# Mutations at a nanobody interface with ClpS

The nanobody covered two helical stretches and an adjoining loop of Shinella ClpS, the ATP-dependent Clp protease adapter protein. One stretch presented hydrophobic side chains beside a lysine, and the other a leucine among acidic residues.

Target sequence: MSNGDTTLTPKTSTKPKLERPKLYKVLLVNDDYTPREFVVLVLKAVFRMAEETSYRVMMTAHKMGTCVVVICARDIAETKAKEATDLAKEAGYPLLFQTEPEE

Starting nanobody: QVQLQESGGGLVQPGGSLRLSCAASGFTLSDFLMSWVRQAPGEGREWVSSIIPEDGSIFYAKSVKGRFTIARDNVKNTLYLLMDSLKSDDTAVYYCAKRSRTRYGSSFSWGQGTQVTVSS

This is the structural model for those sequences.
Amino acid sequence: MSNGDTTLTPKTSTKPKLERPKLYKVLLVNDDYTPREFVVLVLKAVFRMAEETSYRVMMTAHKMGTCVVVICARDIAETKAKEATDLAKEAGYPLLFQTEPEE
Amino acid sequence: QVQLQESGGGLVQPGGSLRLSCAASGFTLSDFLMSWVRQAPGEGREWVSSIIPEDGSIFYAKSVKGRFTIARDNVKNTLYLLMDSLKSDDTAVYYCAKRSRTRYGSSFSWGQGTQVTVSS
Repeated sequence: MSNGDTTLTPKTSTKPKLERPKLYKVLLVNDDYTPREFVVLVLKAVFRMAEETSYRVMMTAHKMGTCVVVICARDIAETKAKEATDLAKEAGYPLLFQTEPEE
Repeated sequence: QVQLQESGGGLVQPGGSLRLSCAASGFTLSDFLMSWVRQAPGEGREWVSSIIPEDGSIFYAKSVKGRFTIARDNVKNTLYLLMDSLKSDDTAVYYCAKRSRTRYGSSFSWGQGTQVTVSS
């Protein structure tokens, strides 16, 4: 019998299937009260976004109503959205970051 | 213990200049997002300027850009706001603020504020 060896074998026919974690979008929601430069500040400080990209995201949200900031695991997305929204709240602004599932 | 102490406010004529200071203790100022925020009587808070620790980027509200300069002195652990060309609309209590990350968000630590009054 040549099938017995000491190496790990593929006999475990049901290896755990690794499912990708469900991803979530973080959305910047436009408002008429938060200064544009403050929005860029938040994008850089919380999301570590490059300055040029931060201006583009801010302008997209201004034009389209929302813009995707990042796509990541649910816990990270919710934490980052909360961090950013709280930063704005402490400064007195209604700026909102929301999470939603990616499709 | 985190402490922030603002100073340098006062009464000044329009067109005048002031330098505000915020002495920080209990933390290294350059490690944190630091901001100036002002509040006029009967009004909400208005963000003025910030400096980001990661790359040193500086941001100004449109209403003060070109007139105000934020700066920090890491040796003295002090944040500054250099205010030029002051207008009556700049009258407010000016606060220094440090952003703290919390487990699930952010909060500011605030100084007691310094009064700036611009009057003709």

All structures and outcomes were computed predictions, and binding was never measured. Numbering is sequential along each chain, not by an antibody scheme.

Initially, nanobody residues L33, W47, S50, I52 and F59 surrounded target L41, while CDR3 lay along target E83, D86, L87 and E90. Each variant was made from the template, the best design so far.

## S50M + G105K

S50 in CDR2 rested against target L41, and G105 in CDR3 grazed target K82, E83 and D86. Predicted binding was greatly reduced. The variant could not be placed reliably on ClpS; crowding was plausible, but neither mutation could be singled out.

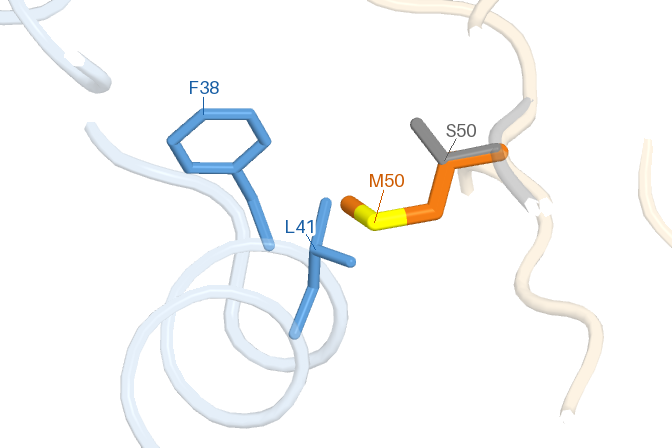
S50M overlaid on the earlier pose near target F38 and L41, with the old side chain gray, the new one orange and target residues blue. Each close-up shows one of several predicted models, with close polar atoms joined by dashes; the text goes by what most predictions agree on, which may be fewer bonds.

## F108M

F108 in CDR3 lay against target L87, E90 and A91. With methionine, predicted affinity was essentially unchanged. M108 kept only the E90 contact, suggesting that the ring was dispensable, and the template retained phenylalanine.

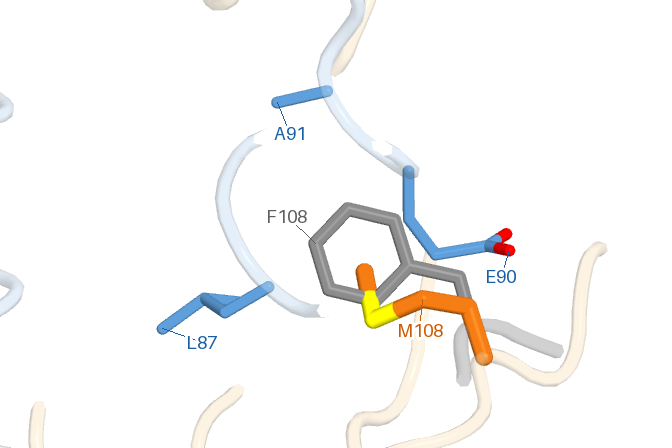
F108M beside target L87, E90 and A91.

## E54D

E54 in CDR2 made marginal contact with target A45. The variant had higher predicted affinity and became the template. D54 formed a salt bridge with target R48, probably because the shorter side chain positioned its carboxylate better.

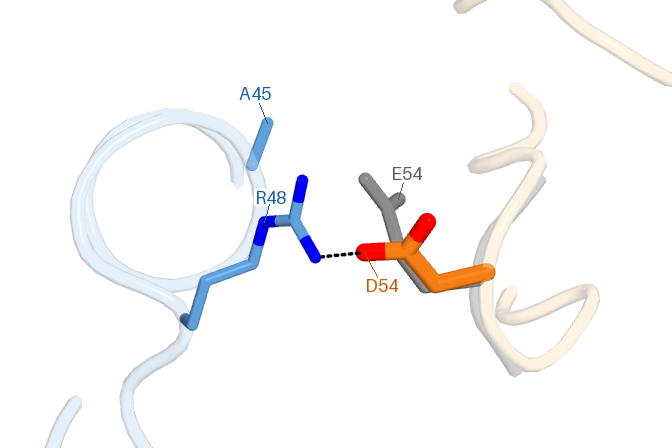
E54D with target A45 and R48.

## Y104R + F108L

Y104 in CDR3 skimmed target K82 and D86, while F108 contacted target L87 and E90. The pair underperformed in silico. R104 formed a salt bridge with target E78, and L108 touched only E90. An exposed ion pair may have added little, although the two effects were not separated.

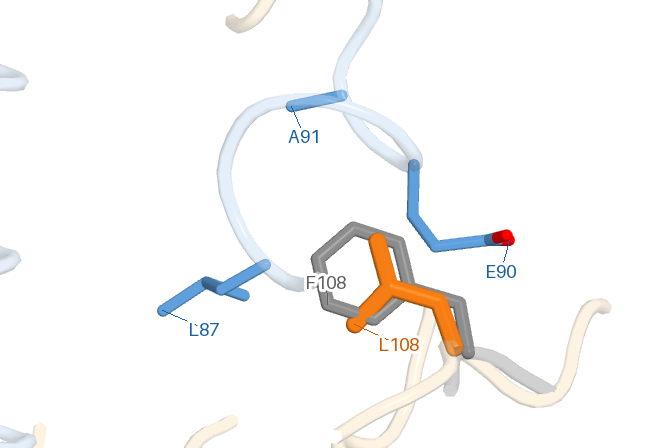
F108L near target L87, E90 and A91.

## S50G

Glycine removed the serine side chain that met target L41. Predicted binding was reduced. G50 scarcely reached L41, and although nanobody L33 gained contact with that leucine, the mutation probably left a gap.

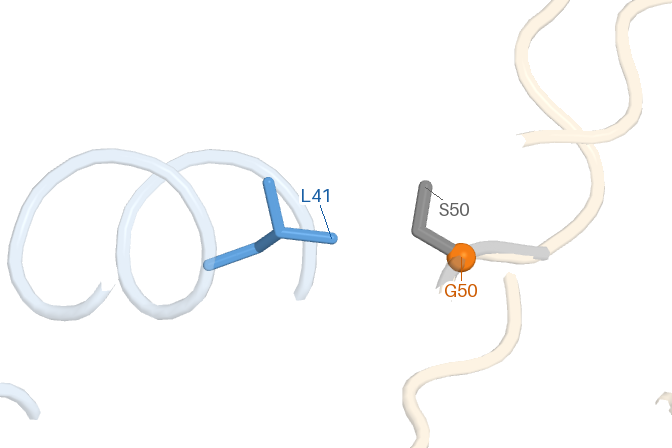
S50G beside target L41.

## S106I

S106 in CDR3 nestled against target E83, D86 and L87, hydrogen bonding to the E83 backbone and, through its own backbone, to D86. Predicted affinity fell sharply. I106 merely packed against E83, and nanobody R101 lost its contact there. The branched, nonpolar side chain apparently fitted this close polar site poorly.

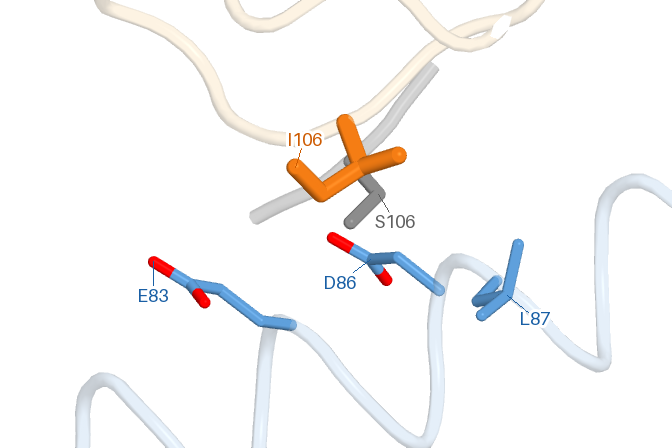
S106I with target E83, D86 and L87.

## G105Y

G105 lightly touched target K82, E83 and D86. Tyrosine was predicted to destabilize the complex strongly. It only brushed K82 and D86, while neighboring S106 lost its hydrogen bonds, suggesting that the loop needed glycine's small size or backbone freedom.

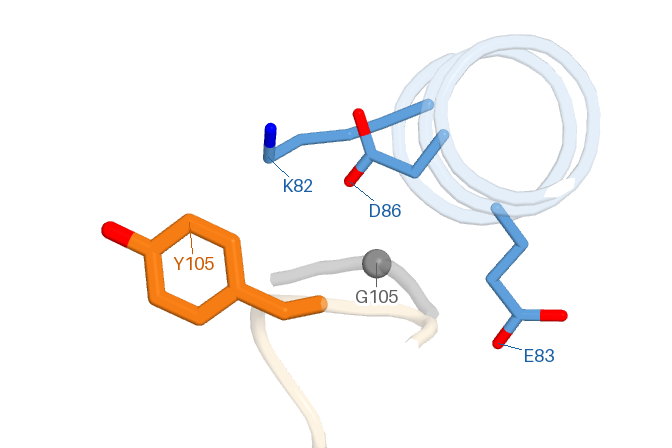
G105Y near target K82, E83 and D86.

## G105A + S106N

G105 bordered target K82, E83 and D86, and S106 hydrogen bonded to E83 and D86. This variant had much lower predicted affinity. A105 made no lasting contact, and N106 only grazed target E90. Nanobody R45 gained a salt bridge to E90, but W47 lost its contact with target E37 and its hydrogen bond to target Y93, implying a wider shift of the binder.

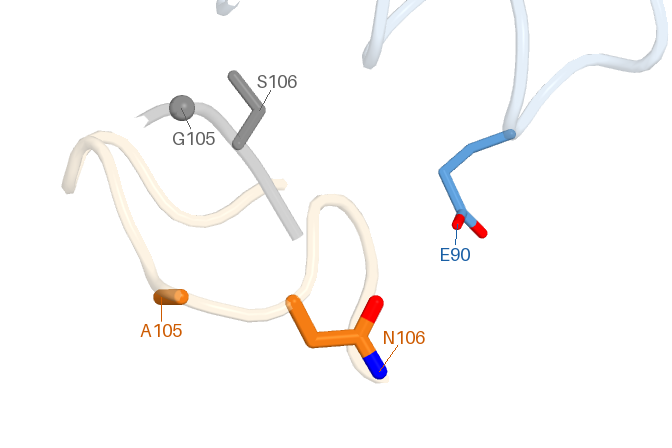
G105A + S106N near target E90, with the old binder overlaid on the new pose.

## R99Y + S107L

In CDR3, R99 formed a salt bridge with target E83, and S107 scarcely met target E90. The mutations reduced predicted binding. Y99 lay against target L87, L107 had no stable partner, and nanobody S106 lost its hydrogen bonds. The lost polar interactions may explain the decline.

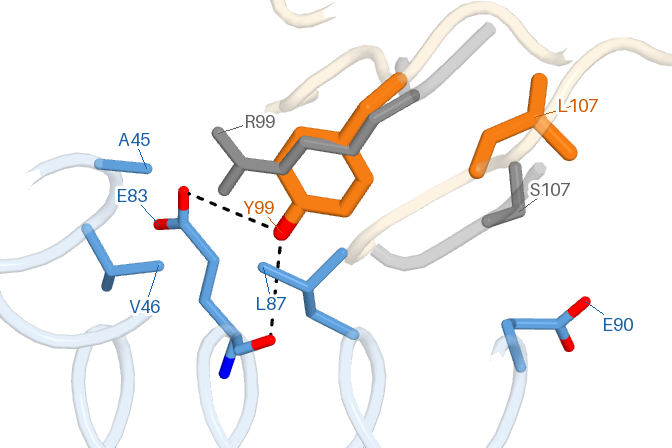
R99Y + S107L with target A45, V46, E83, L87 and E90.

## G56D + R99W

G56 in CDR2 had no persistent target contact, whereas R99 paired with target E83. The variant outperformed the template in silico, and both mutations were kept. W99 hydrogen bonded to E83 and spread across target E83, D86, L87 and E90, although nanobody S106 lost its hydrogen bonds. D56 remained unengaged, so the broad indole ring was the likelier contributor, but this variant did not isolate it.

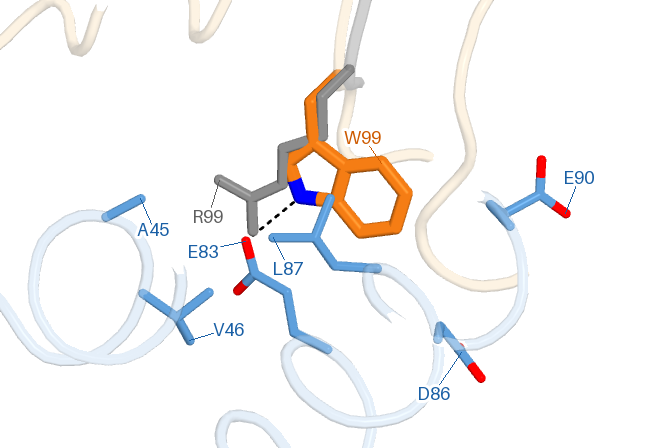
R99W among target A45, V46, E83, D86, L87 and E90.

## F108M with W99 present

F108 now contacted target L87, E90 and A91, with a backbone hydrogen bond to E90. Here methionine improved predicted binding and was carried forward. M108 touched only E90, but W99 traded its E83 hydrogen bond and its D86 and E90 contacts for target V46, and S106 regained its bond to the E83 backbone. Flexible methionine may have let tryptophan settle, which would explain its earlier neutrality alongside R99.

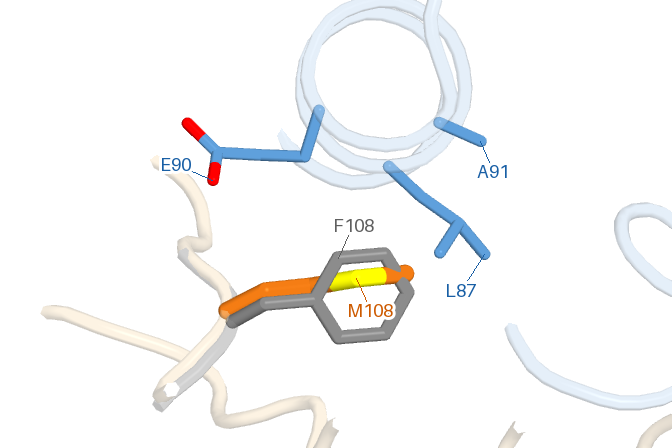
F108M with target L87, E90 and A91.

## D54P + W99Y

D54 paired with target R48, and W99 covered target V46, E83 and L87. Predicted affinity was far lower. P54 hardly touched R48, and Y99 retained only L87, so losses of both charge pairing and packing probably mattered.

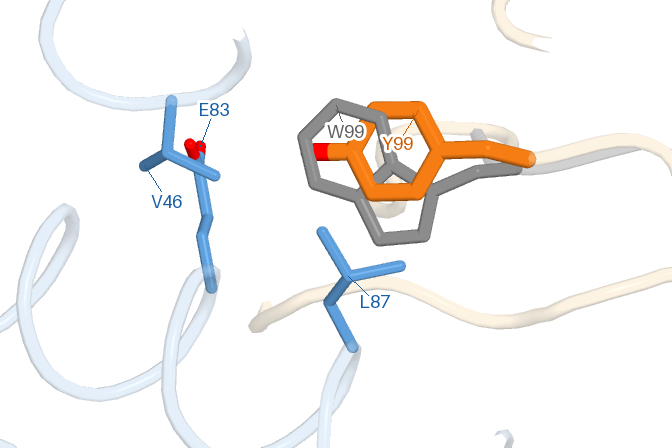
W99Y beside target V46, E83 and L87.

## G105Q

G105 still skirted target K82, E83 and D86. Glutamine underperformed in silico. It found no steady partner, while S106 lost its hydrogen bonds and W99 left target V46. As with tyrosine, adding a side chain seemed to displace the loop.

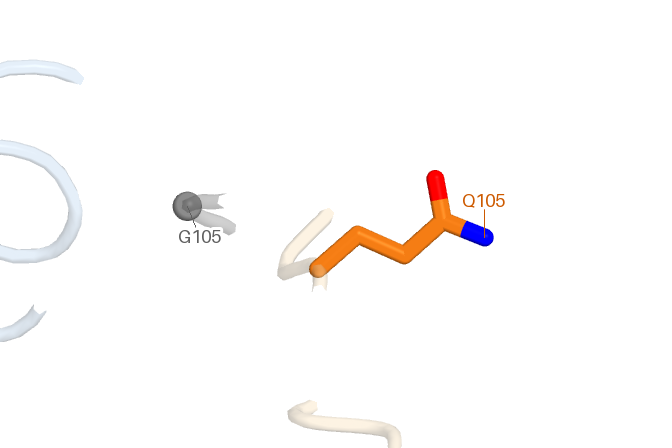
G105Q with the old binder overlaid on the new pose and no target residue close enough to draw.

## Y104G

Y104 had only glancing contact with target K82 and D86. Removing its ring left predicted binding about the same, and the template was retained. G104 grazed the same residues, suggesting that the ring contributed little.

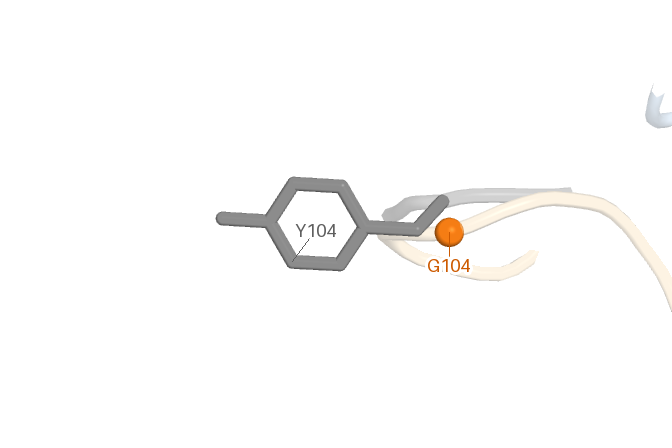
Y104G, with no target residue near enough to show.

## M108G

M108 leaned on target E90. Glycine was predicted to destabilize the complex markedly. G108 made a backbone hydrogen bond to E90, but W99 moved from target V46 and E83 toward E90. A substantial side chain at 108 may therefore have helped position the tryptophan.

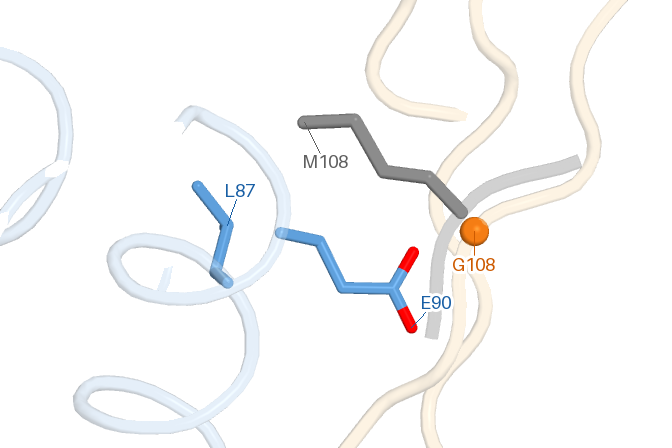
M108G near target L87 and E90.

## W99Y

W99 spanned target V46, E83 and L87. Tyrosine alone greatly lowered predicted affinity. Y99 reached only L87, supporting the inference that the larger indole was needed to bridge the two helical stretches.

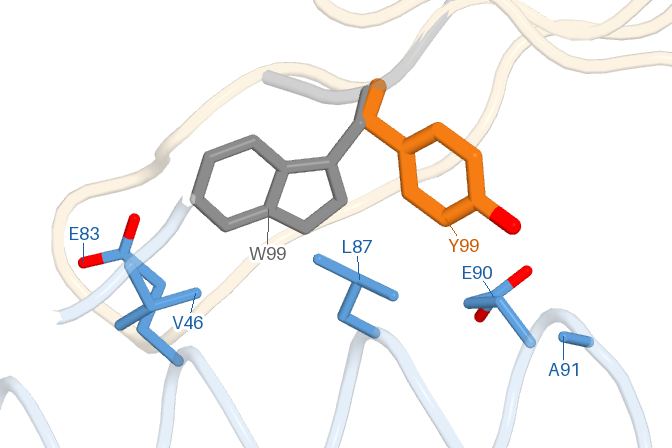
W99Y with target V46, E83, L87, E90 and A91.

## S106R

S106 hydrogen bonded to target E83 and D86. With arginine, predicted binding dropped steeply. R106 touched E83 without those bonds, and W99 exchanged target V46 for D86. Although its charge suited the acidic helix, arginine was probably too bulky.

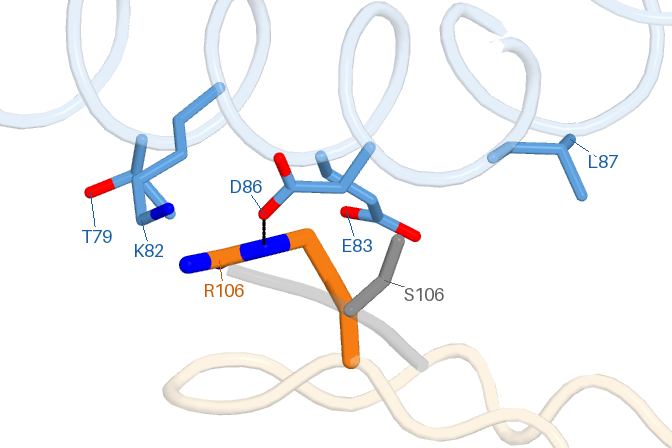
S106R among target T79, K82, E83, D86 and L87.

## W99R + M108R

W99 contacted target V46, E83 and L87, and M108 met target E90. The variant underperformed badly in silico. R99 lay against L87 and R108 against E90, neither forming a salt bridge, and framework R45 lost its hydrogen bond to the E90 backbone. Positive charge apparently could not replace hydrophobic fit.

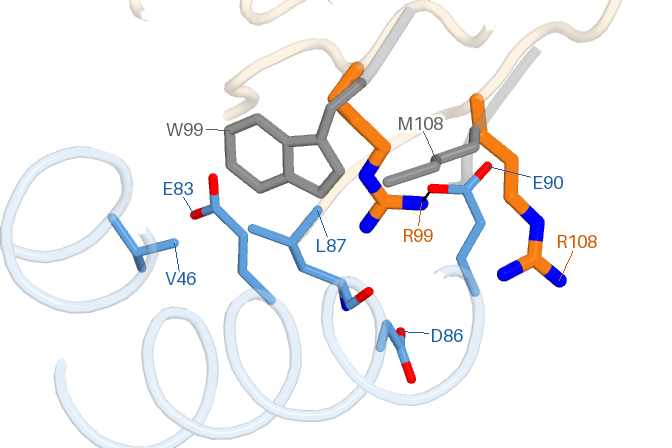
W99R + M108R with target V46, E83, D86, L87 and E90.

## D55Y + R101Y

D55 in CDR2 formed a salt bridge with target K44, and R101 in CDR3 formed one with target E83 while lying near the like-charged target K80. Predicted affinity was much lower. Y55 had no stable contact, and Y101 only packed against E83. Losing the ion pairs likely outweighed any relief of repulsion, though neither mutation was tested alone.

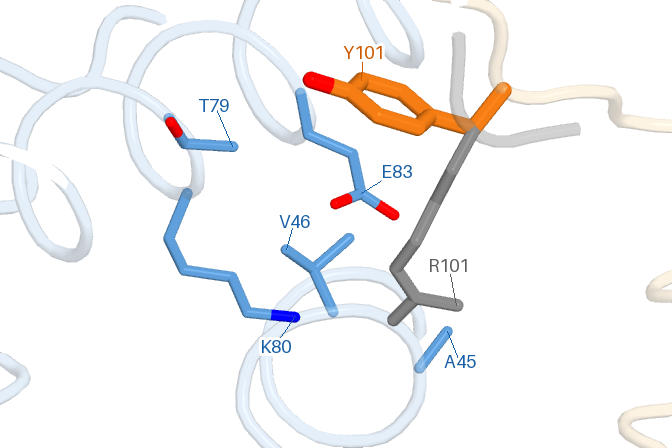
R101Y near target A45, V46, T79, K80 and E83.

## E54D + G56D + R99W + F108M

The best design carried these four mutations and far outperformed the starting nanobody in silico, with a confidently predicted interface.

Final nanobody: QVQLQESGGGLVQPGGSLRLSCAASGFTLSDFLMSWVRQAPGEGREWVSSIIPDDDSIFYAKSVKGRFTIARDNVKNTLYLLMDSLKSDDTAVYYCAKWSRTRYGSSMSWGQGTQVTVSS

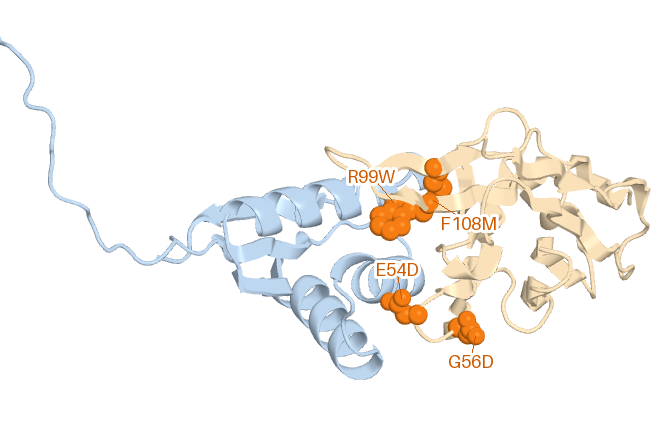
The final complex, with ClpS pale blue, the nanobody pale orange and the mutated side chains as orange spheres.

Around target L41, the predictions favored a hydrophobic cover of nanobody W47, I52 and F59, with a small serine at 50. Aspartates at binder positions 54 and 55 complemented target R48 and K44. On the acidic helix, they favored tryptophan at 99, reaching from target E83 and L87 to V46, supported by methionine at 108. Nanobody R101 paired with target E83, and framework R45 and W110 hydrogen bonded to target E90.

The predictions also favored glycine at 105 and serine at 106, where CDR3 approached the helix closely, whereas the ring at 104 was dispensable. They argued against enlarging 105 or 106, stripping the side chain from 50 or 108, shrinking the ring at 99, or adding positive charge simply because the nearby surface was acidic.